Mutational analysis of a minibinder against a phage tail protein

The starting design is a 94-residue minibinder modelled against a phage tail protein, or possibly one domain of it.

Target: MILDEQALFSKEQAVTASAASTNVIKVNGDIGKGEPVEILAQVVAAFATCTSVKVGVQTDDAENFSNAVTLAETGAIAVASLVAGYKFPIKFLPKGIKKYLRLYYTVAGSNATTGKITAGIVDGSNEGHHIA

Starting design: DYYEATLPKDKNRTERMRLDFDGKNVTLFYEDSVKKDGKTIYTLTRARGTKKKNEITIKSKVPFDIPGLKIKKGVTTFDKSILKKLKFKKRKHQ

The predicted pose of the binder on its target:
Amino acid sequence: MILDEQALFSKEQAVTASAASTNVIKVNGDIGKGEPVEILAQVVAAFATCTSVKVGVQTDDAENFSNAVTLAETGAIAVASLVAGYKFPIKFLPKGIKKYLRLYYTVAGSNATTGKITAGIVDGSNEGHHIA
Amino acid sequence: DYYEATLPKDKNRTERMRLDFDGKNVTLFYEDSVKKDGKTIYTLTRARGTKKKNEITIKSKVPFDIPGLKIKKGVTTFDKSILKKLKFKKRKHQ
């Protein structure tokens, strides 16, 4: 599976504690206007020490996410599953998208001592994409 | 296969255009990325289309301009030769 470096929420982002994705996507064109948009969030360095990680999709009309709304969220994924190559069970970009999108990573238990995520919008050119 | 053109505006802003071909199916991506305070904000525009020989047709629910090409609300048709005019380079997915 190859993530396009365009429109990445996170590029090898170290996630030690609960935090938003480094980058924000502002949507335009046909995104959120009908045709489903696929996203992918993948562990690229194994997590350790924490109990679990959740991935949520947040949206807001404000760039600073002062009124962020969570549109979708995975269950808590146990640290034993969070090895390099693991793909979070993220569905299509949910309905209710406002102007801006980000991901939010919720780390439970102790802070992670290792663990990195790459996540972004997938162009759908090849197989391997998660679709709920 | 896909074709990509990167058009830097300044050190903190880049425009990227990508045409992705999957058989007869075409996807146009336009990305305006702005770096600010250690984060990047991507304004992503996507439009789907088709290719027949050298003719590319893009269908969009909203109008938008990209460098060298105006995309209409509805149907926009252009010749594949625009890839050379806009200095697209062929790339390979990893």

The binder's fourth strand pairs backbone to backbone with the target around Val24 to Asn28. Binder Tyr42 and Leu44 rest on hydrophobic side chains, while Arg46 and Arg48 form salt bridges with acidic ones. All structures and binding changes here are predictions rather than measurements. Mutated residues belong to the binder and their contact partners to the target; the working design is the best so far.

1. Ile41→Leu and Arg91→His replace a residue packed against Glu63 and one without steady contact. The pair can be regarded as a predicted upgrade to binding, and becomes the working design. Leu41 adds packing on Val24 and Tyr100, suggesting that its shape better suits this hydrophobic patch; His91 stays clear of the target.

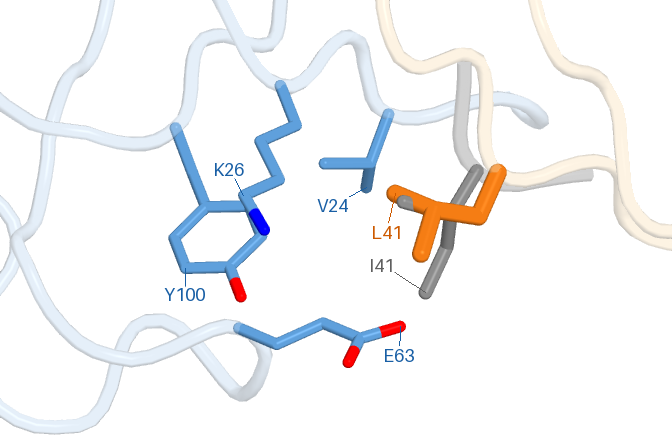
Ile41→Leu near target Val24, Glu63 and Tyr100, with the old side chain gray, the new orange and target residues blue. In every panel, a dashed line is a polar contact in that particular model; a bond that most other predictions lack is treated as absent in the text.

2. Arg16→Tyr, Arg18→Pro, Thr27→Tyr and Tyr42→Met come together. Both arginines touch Gln6, Thr27 has no steady partner, and Tyr42 covers Ala7, Leu8, Asn23 and Ile25. The variant is predicted to engage the target far less strongly than the working design. No reliable pose emerges; losing the aromatic ring or putting proline in a strand could be responsible.

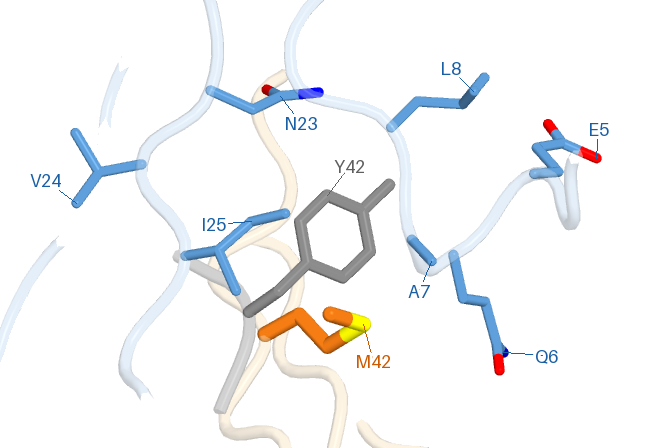
Tyr42→Met near target Ala7, Leu8, Asn23 and Ile25.

3. Tyr2→Phe, Asp22→Gly and Ala47→Asn alter residues that respectively graze Asp4, lie near the like-charged Glu127 and brush Asp30. This variant should bind about as well as the working design, which is retained. Phe2 only skims Ser125 and the others lack steady contacts, so these positions seem peripheral.

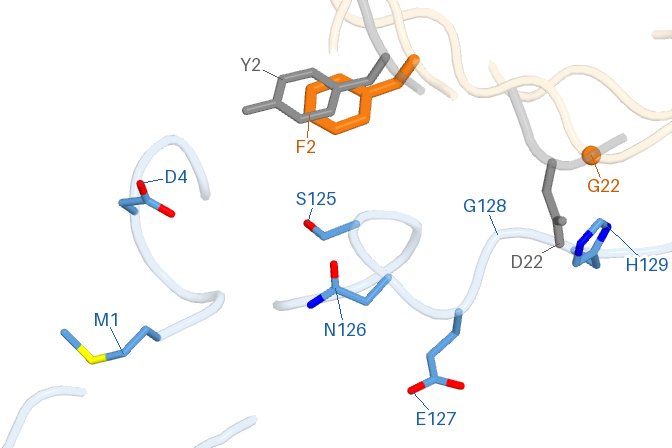
Asp22→Gly and Tyr2→Phe near target Asp4, Ser125 and Glu127.

4. Glu31→Tyr and Leu44→Trp enlarge two interface residues. Glu31 packs on Gln6 and hydrogen-bonds to the Ala7 backbone; Leu44 packs on target Ile31 and Ile121. In silico, this looks like a downgrade, and it is discarded. The pose is uncertain, but the large rings may crowd the paired strands.

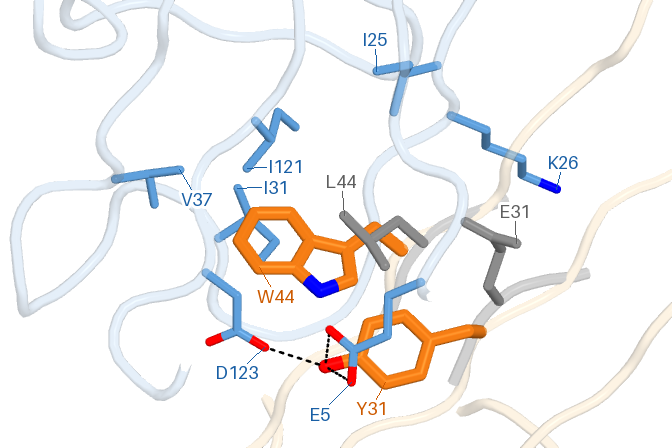
Leu44→Trp and Glu31→Tyr near target Ile25, Ile31 and Ile121.

5. Glu31→Asp, Tyr42→Arg and Arg48→Val change the Gln6 contact, the ring over Leu8 and Ile25, and a salt bridge to Glu35. This binder is computed to bind far more weakly than the working design. It has no dependable pose; a charge on the hydrophobic patch is one plausible cause.

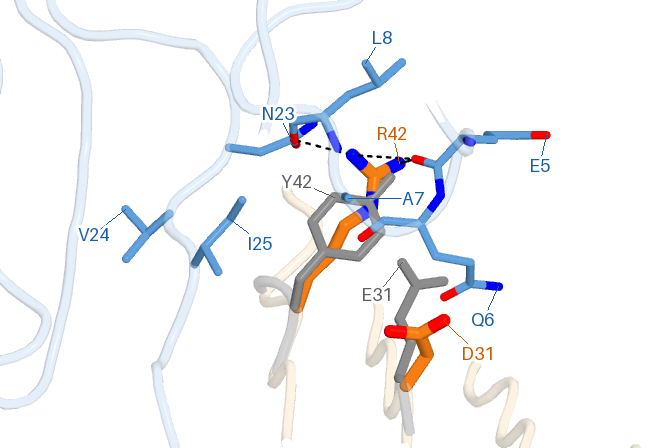
Tyr42→Arg and Glu31→Asp near target Gln6, Ala7, Leu8 and Ile25.

6. Asp20→Arg and Asp22→Arg reverse charges lying near the acidic Asp123 and Glu127. The predicted effect on binding is negligible, so neither is kept. Arg20 forms a salt bridge with Asp123, but binder Thr40 loses its backbone bond to Val24, perhaps offsetting the gain.

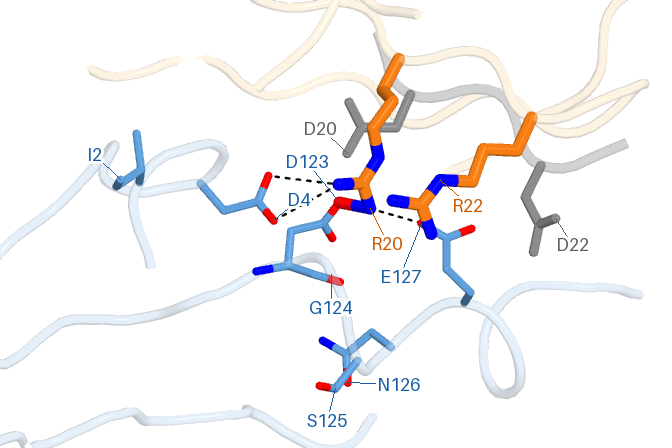
Asp20→Arg and Asp22→Arg near target Asp123 and Glu127.

7. Tyr2→Trp, Thr43→Asp and Lys92→His are combined. Tyr2 grazes Asp4, Thr43 packs on Lys26, and Lys92 has no steady partner. The set amounts to a predicted upgrade and is carried forward. Asp43 adds a salt bridge to Lys26 and a hydrogen bond to Asn28, the likeliest explanation, since Trp2 and His92 make no steady contact. The pose also shifts, bringing binder Leu44 onto Ile25.

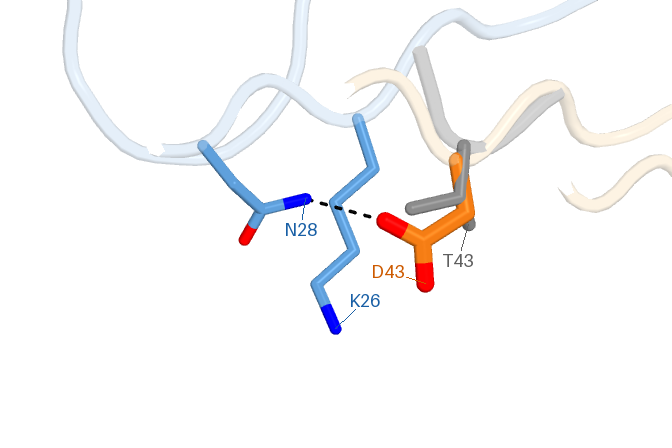
Thr43→Asp near target Lys26 and Asn28.

8. Trp2→Ala, Phe29→Met and Asp43→Pro replace an unengaged residue, one packed on Leu3, and the partner of Lys26 and Asn28. In the model, the variant engages the target far less strongly than the working design. No convincing pose is found. Proline lacks both the charge and a backbone amide hydrogen, and may distort the pairing strand.

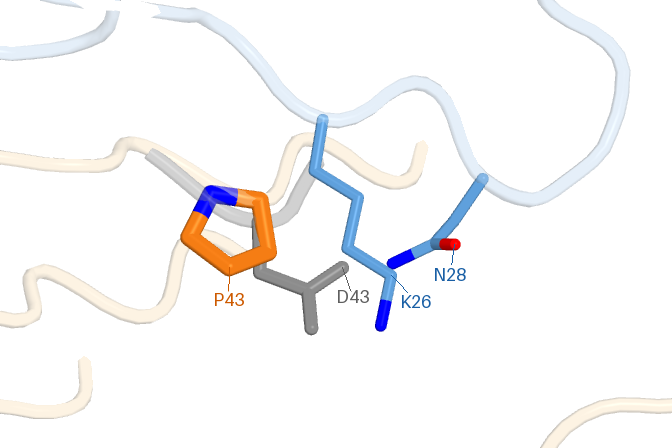
Asp43→Pro near target Lys26 and Asn28.

9. Arg16→Tyr returns, now with Lys61→Asp. Arg16 only brushes Gln6, and Lys61 has no steady contact. The variant should bind more tightly than the working design, and replaces it. Tyr16 packs on Gln6, Asp61 grazes Gly29, and binder Glu31 regains contacts with Gln6 and Ala7. A closer fit to this target loop may explain the gain, though neither mutation is isolated.

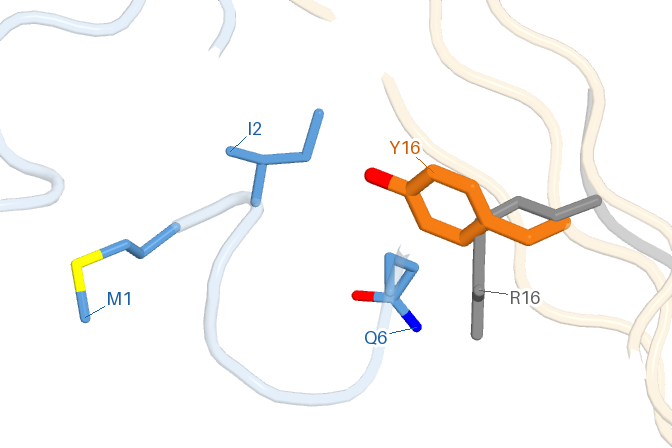
Arg16→Tyr near target Met1, Ile2 and Gln6.

10. Thr40→Ile and Gln94→His alter a residue that packs on Asn23 and bonds through its backbone to Asn23 and Val24, and another that skims Glu127. Computationally, the pair looks neutral and is set aside. Ile40 keeps the same contacts, presumably because the bonds need no hydroxyl; His94 merely grazes His130.

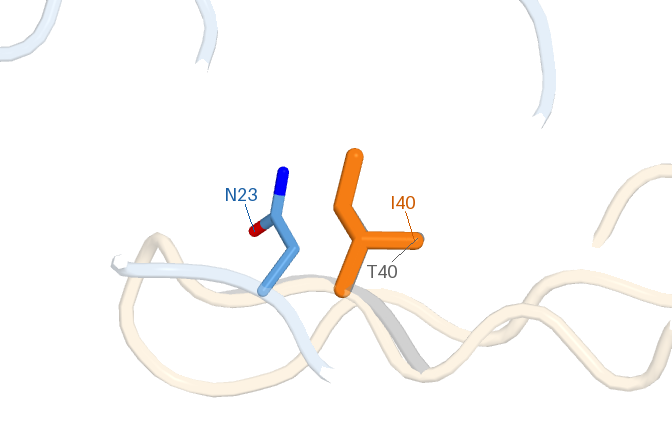
Thr40→Ile beside target Asn23.

11. Glu31→Arg, Leu44→Lys, Asp61→Pro and Gln94→Arg are applied together. Glu31 contacts Gln6 and Ala7, Leu44 packs on target Ile25 and Ile31, and the others touch only lightly. Predicted binding is far weaker than that of the working design. No pose is trustworthy, but burying lysine among isoleucines would probably be costly.

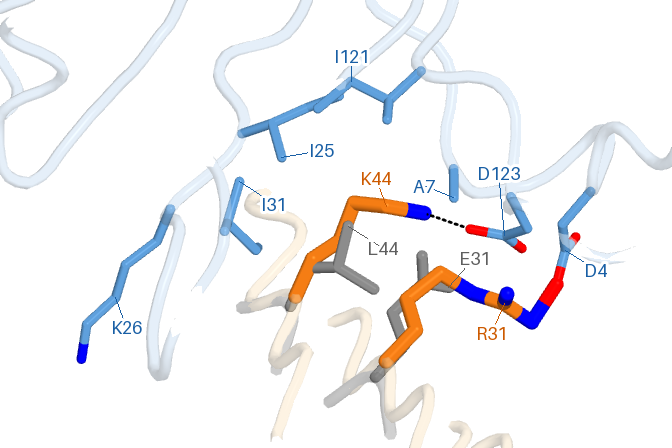
Leu44→Lys and Glu31→Arg near target Ala7, Ile25 and Ile31.

12. Arg18→Trp, Asp20→Asn, Asp43→Phe and His93→Tyr change the partner of Lys26 and Asn28, along with residues lying loosely near Asp123 to Asn126. The computed effect is strongly unfavorable, and the working design stands. The binder cannot be placed reliably; phenylalanine's inability to supply the polar bonds of Asp43 may contribute.

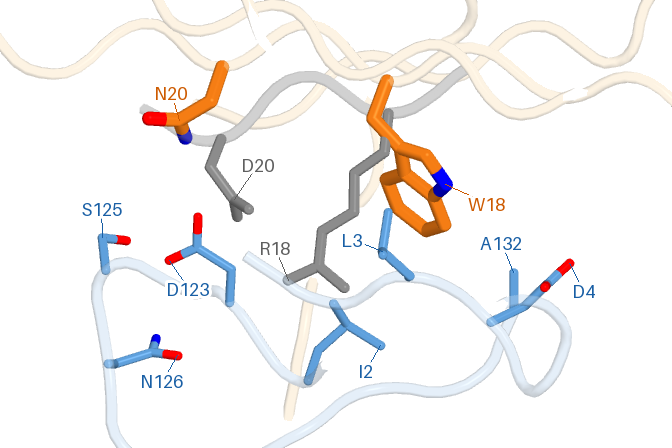
Arg18→Trp and Asp20→Asn near target Asp123 and Asn126.

13. Arg46→His and Ala47→Met affect neighbors. Arg46 forms a salt bridge with Asp30 and a hydrogen bond to the Glu35 backbone, whereas Ala47 has no steady partner. This counts as a large predicted downgrade and is dropped. His46 keeps the backbone pairing but loses both interactions, probably because it is shorter and mostly uncharged. Met47 only brushes Asp30.

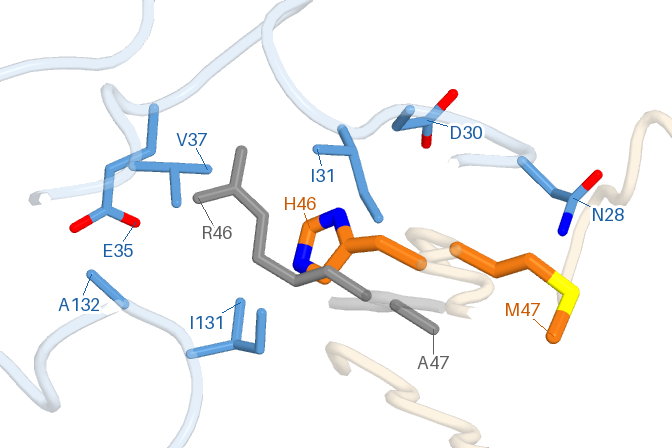
Arg46→His and Ala47→Met near target Asp30, Ile31 and Glu35.

14. Glu31→Met, Leu41→Met, Arg48→Lys and Asp61→Glu replace residues that contact, respectively, Gln6 and Ala7, Val24 and Tyr100, Asp30, and (faintly) Gly29. The variant is expected to engage the target less strongly than the working design. Lys48 and Glu61 form salt bridges with Glu35 and Lys33, yet these apparently cannot compensate as Met41 leaves Tyr100, Met31 loses the Ala7 hydrogen bond and binder Thr40 unpairs from Val24.

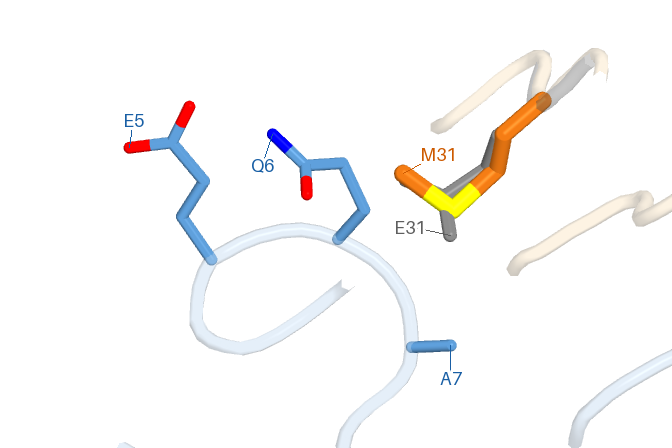
Glu31→Met near target Glu5, Gln6 and Ala7.

15. Leu41→Val and Asp61→Trp change the residue packed on Val24 and Tyr100 and the one grazing Gly29. This variant should bind far less tightly than the working design. Val41 just reaches Val24 and Glu63 and misses Tyr100, so it is probably too short. Trp61 finds no steady partner, though it may share the blame.

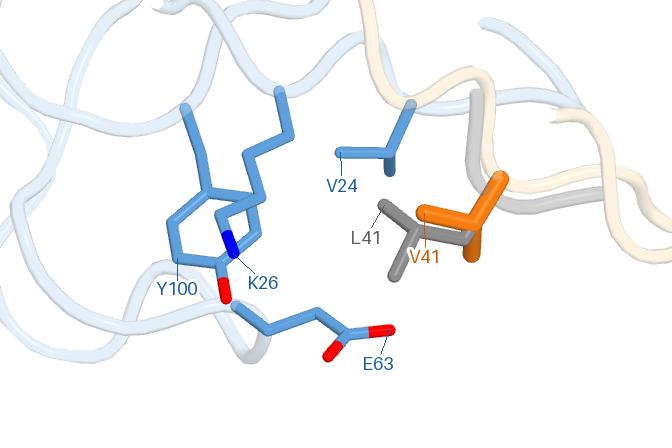
Leu41→Val near target Val24, Glu63 and Tyr100.

16. Asp43→Thr restores threonine opposite Lys26 and Asn28, while His93→Arg replaces a residue skimming Ser125 and Asn126. In silico, the pair appears to be a downgrade and is not kept. Thr43 still packs on Lys26 but loses the salt bridge and the Asn28 bond, and Arg93 touches only lightly. This supports a role for the carboxylate.

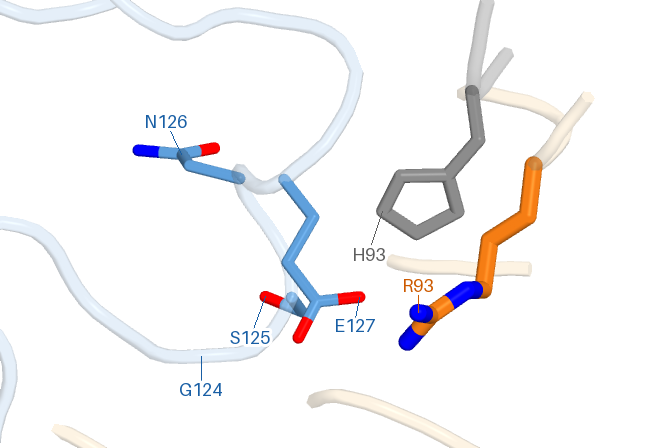
His93→Arg near target Gly124, Ser125, Asn126 and Glu127.

17. Pro8→Lys, Thr14→Ile, Thr40→Ile and Ala47→Val are combined; only Thr40 has steady contacts, with Asn23 and Val24. This binder is predicted to bind more strongly than the working design and succeeds it. Ile40 preserves those contacts, Val47 grazes Gly29, and the others make none. The pose shifts, with binder Leu44 reaching Ile131 and Arg46 bonding to the Ala132 backbone. The mutated residues' own contacts do not explain the gain.

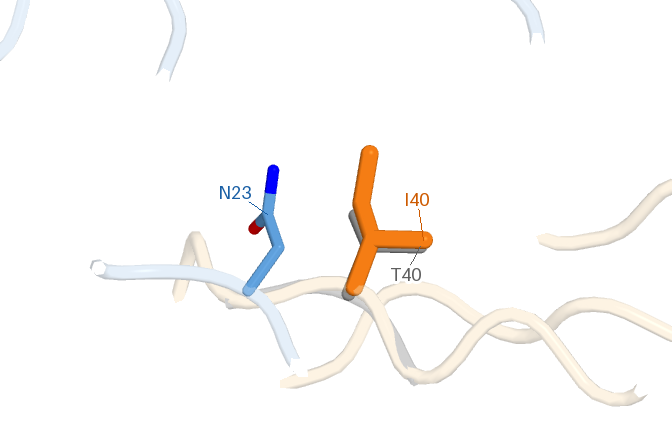
Thr40→Ile beside target Asn23.

Variant 17 is the best overall, carrying the mutations of variants 1, 7, 9 and 17. It is predicted to bind far better than the start, with a confidently modelled interface.

Final design: DWYEATLKKDKNRIEYMRLDFDGKNVTLFYEDSVKKDGKILYDLTRVRGTKKKNEITIKSDVPFDIPGLKIKKGVTTFDKSILKKLKFKKHHHQ

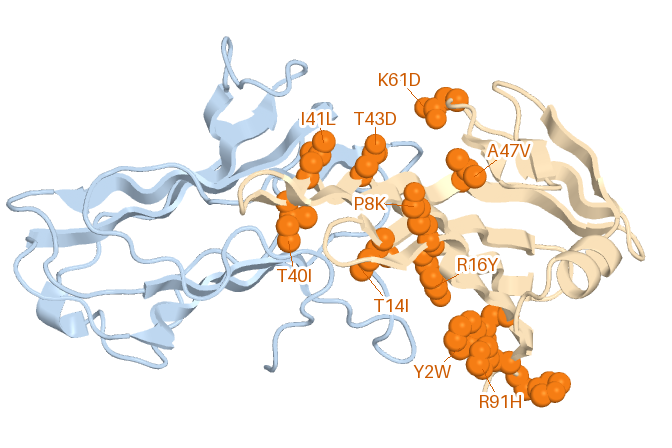
The final complex, with the target pale blue, the binder pale orange and side chains differing from the start as orange spheres.

The predictions favor a binder whose residues 40 to 46 pair with the target backbone from Asn23 to Asp30. Along this strand they favor leucine at 41 against Val24 and Tyr100, tyrosine at 42 over Leu8 and Ile25, aspartate at 43 for Lys26 and Asn28, leucine at 44 among the target's isoleucines, and arginine at 46 for Asp30. Position 40 accepts threonine or isoleucine. In the final model, binder Arg48 also pairs with Asp30, while Trp2, Tyr16 and Phe29 pack on target His129, His130 and Ile131, respectively. Although the evidence comes from combined mutations, the predictions argue against proline in the pairing strand, charge at 42 or 44, a bulky ring at 44, a shorter side chain at 41, and loss of the charges at 43 and 46.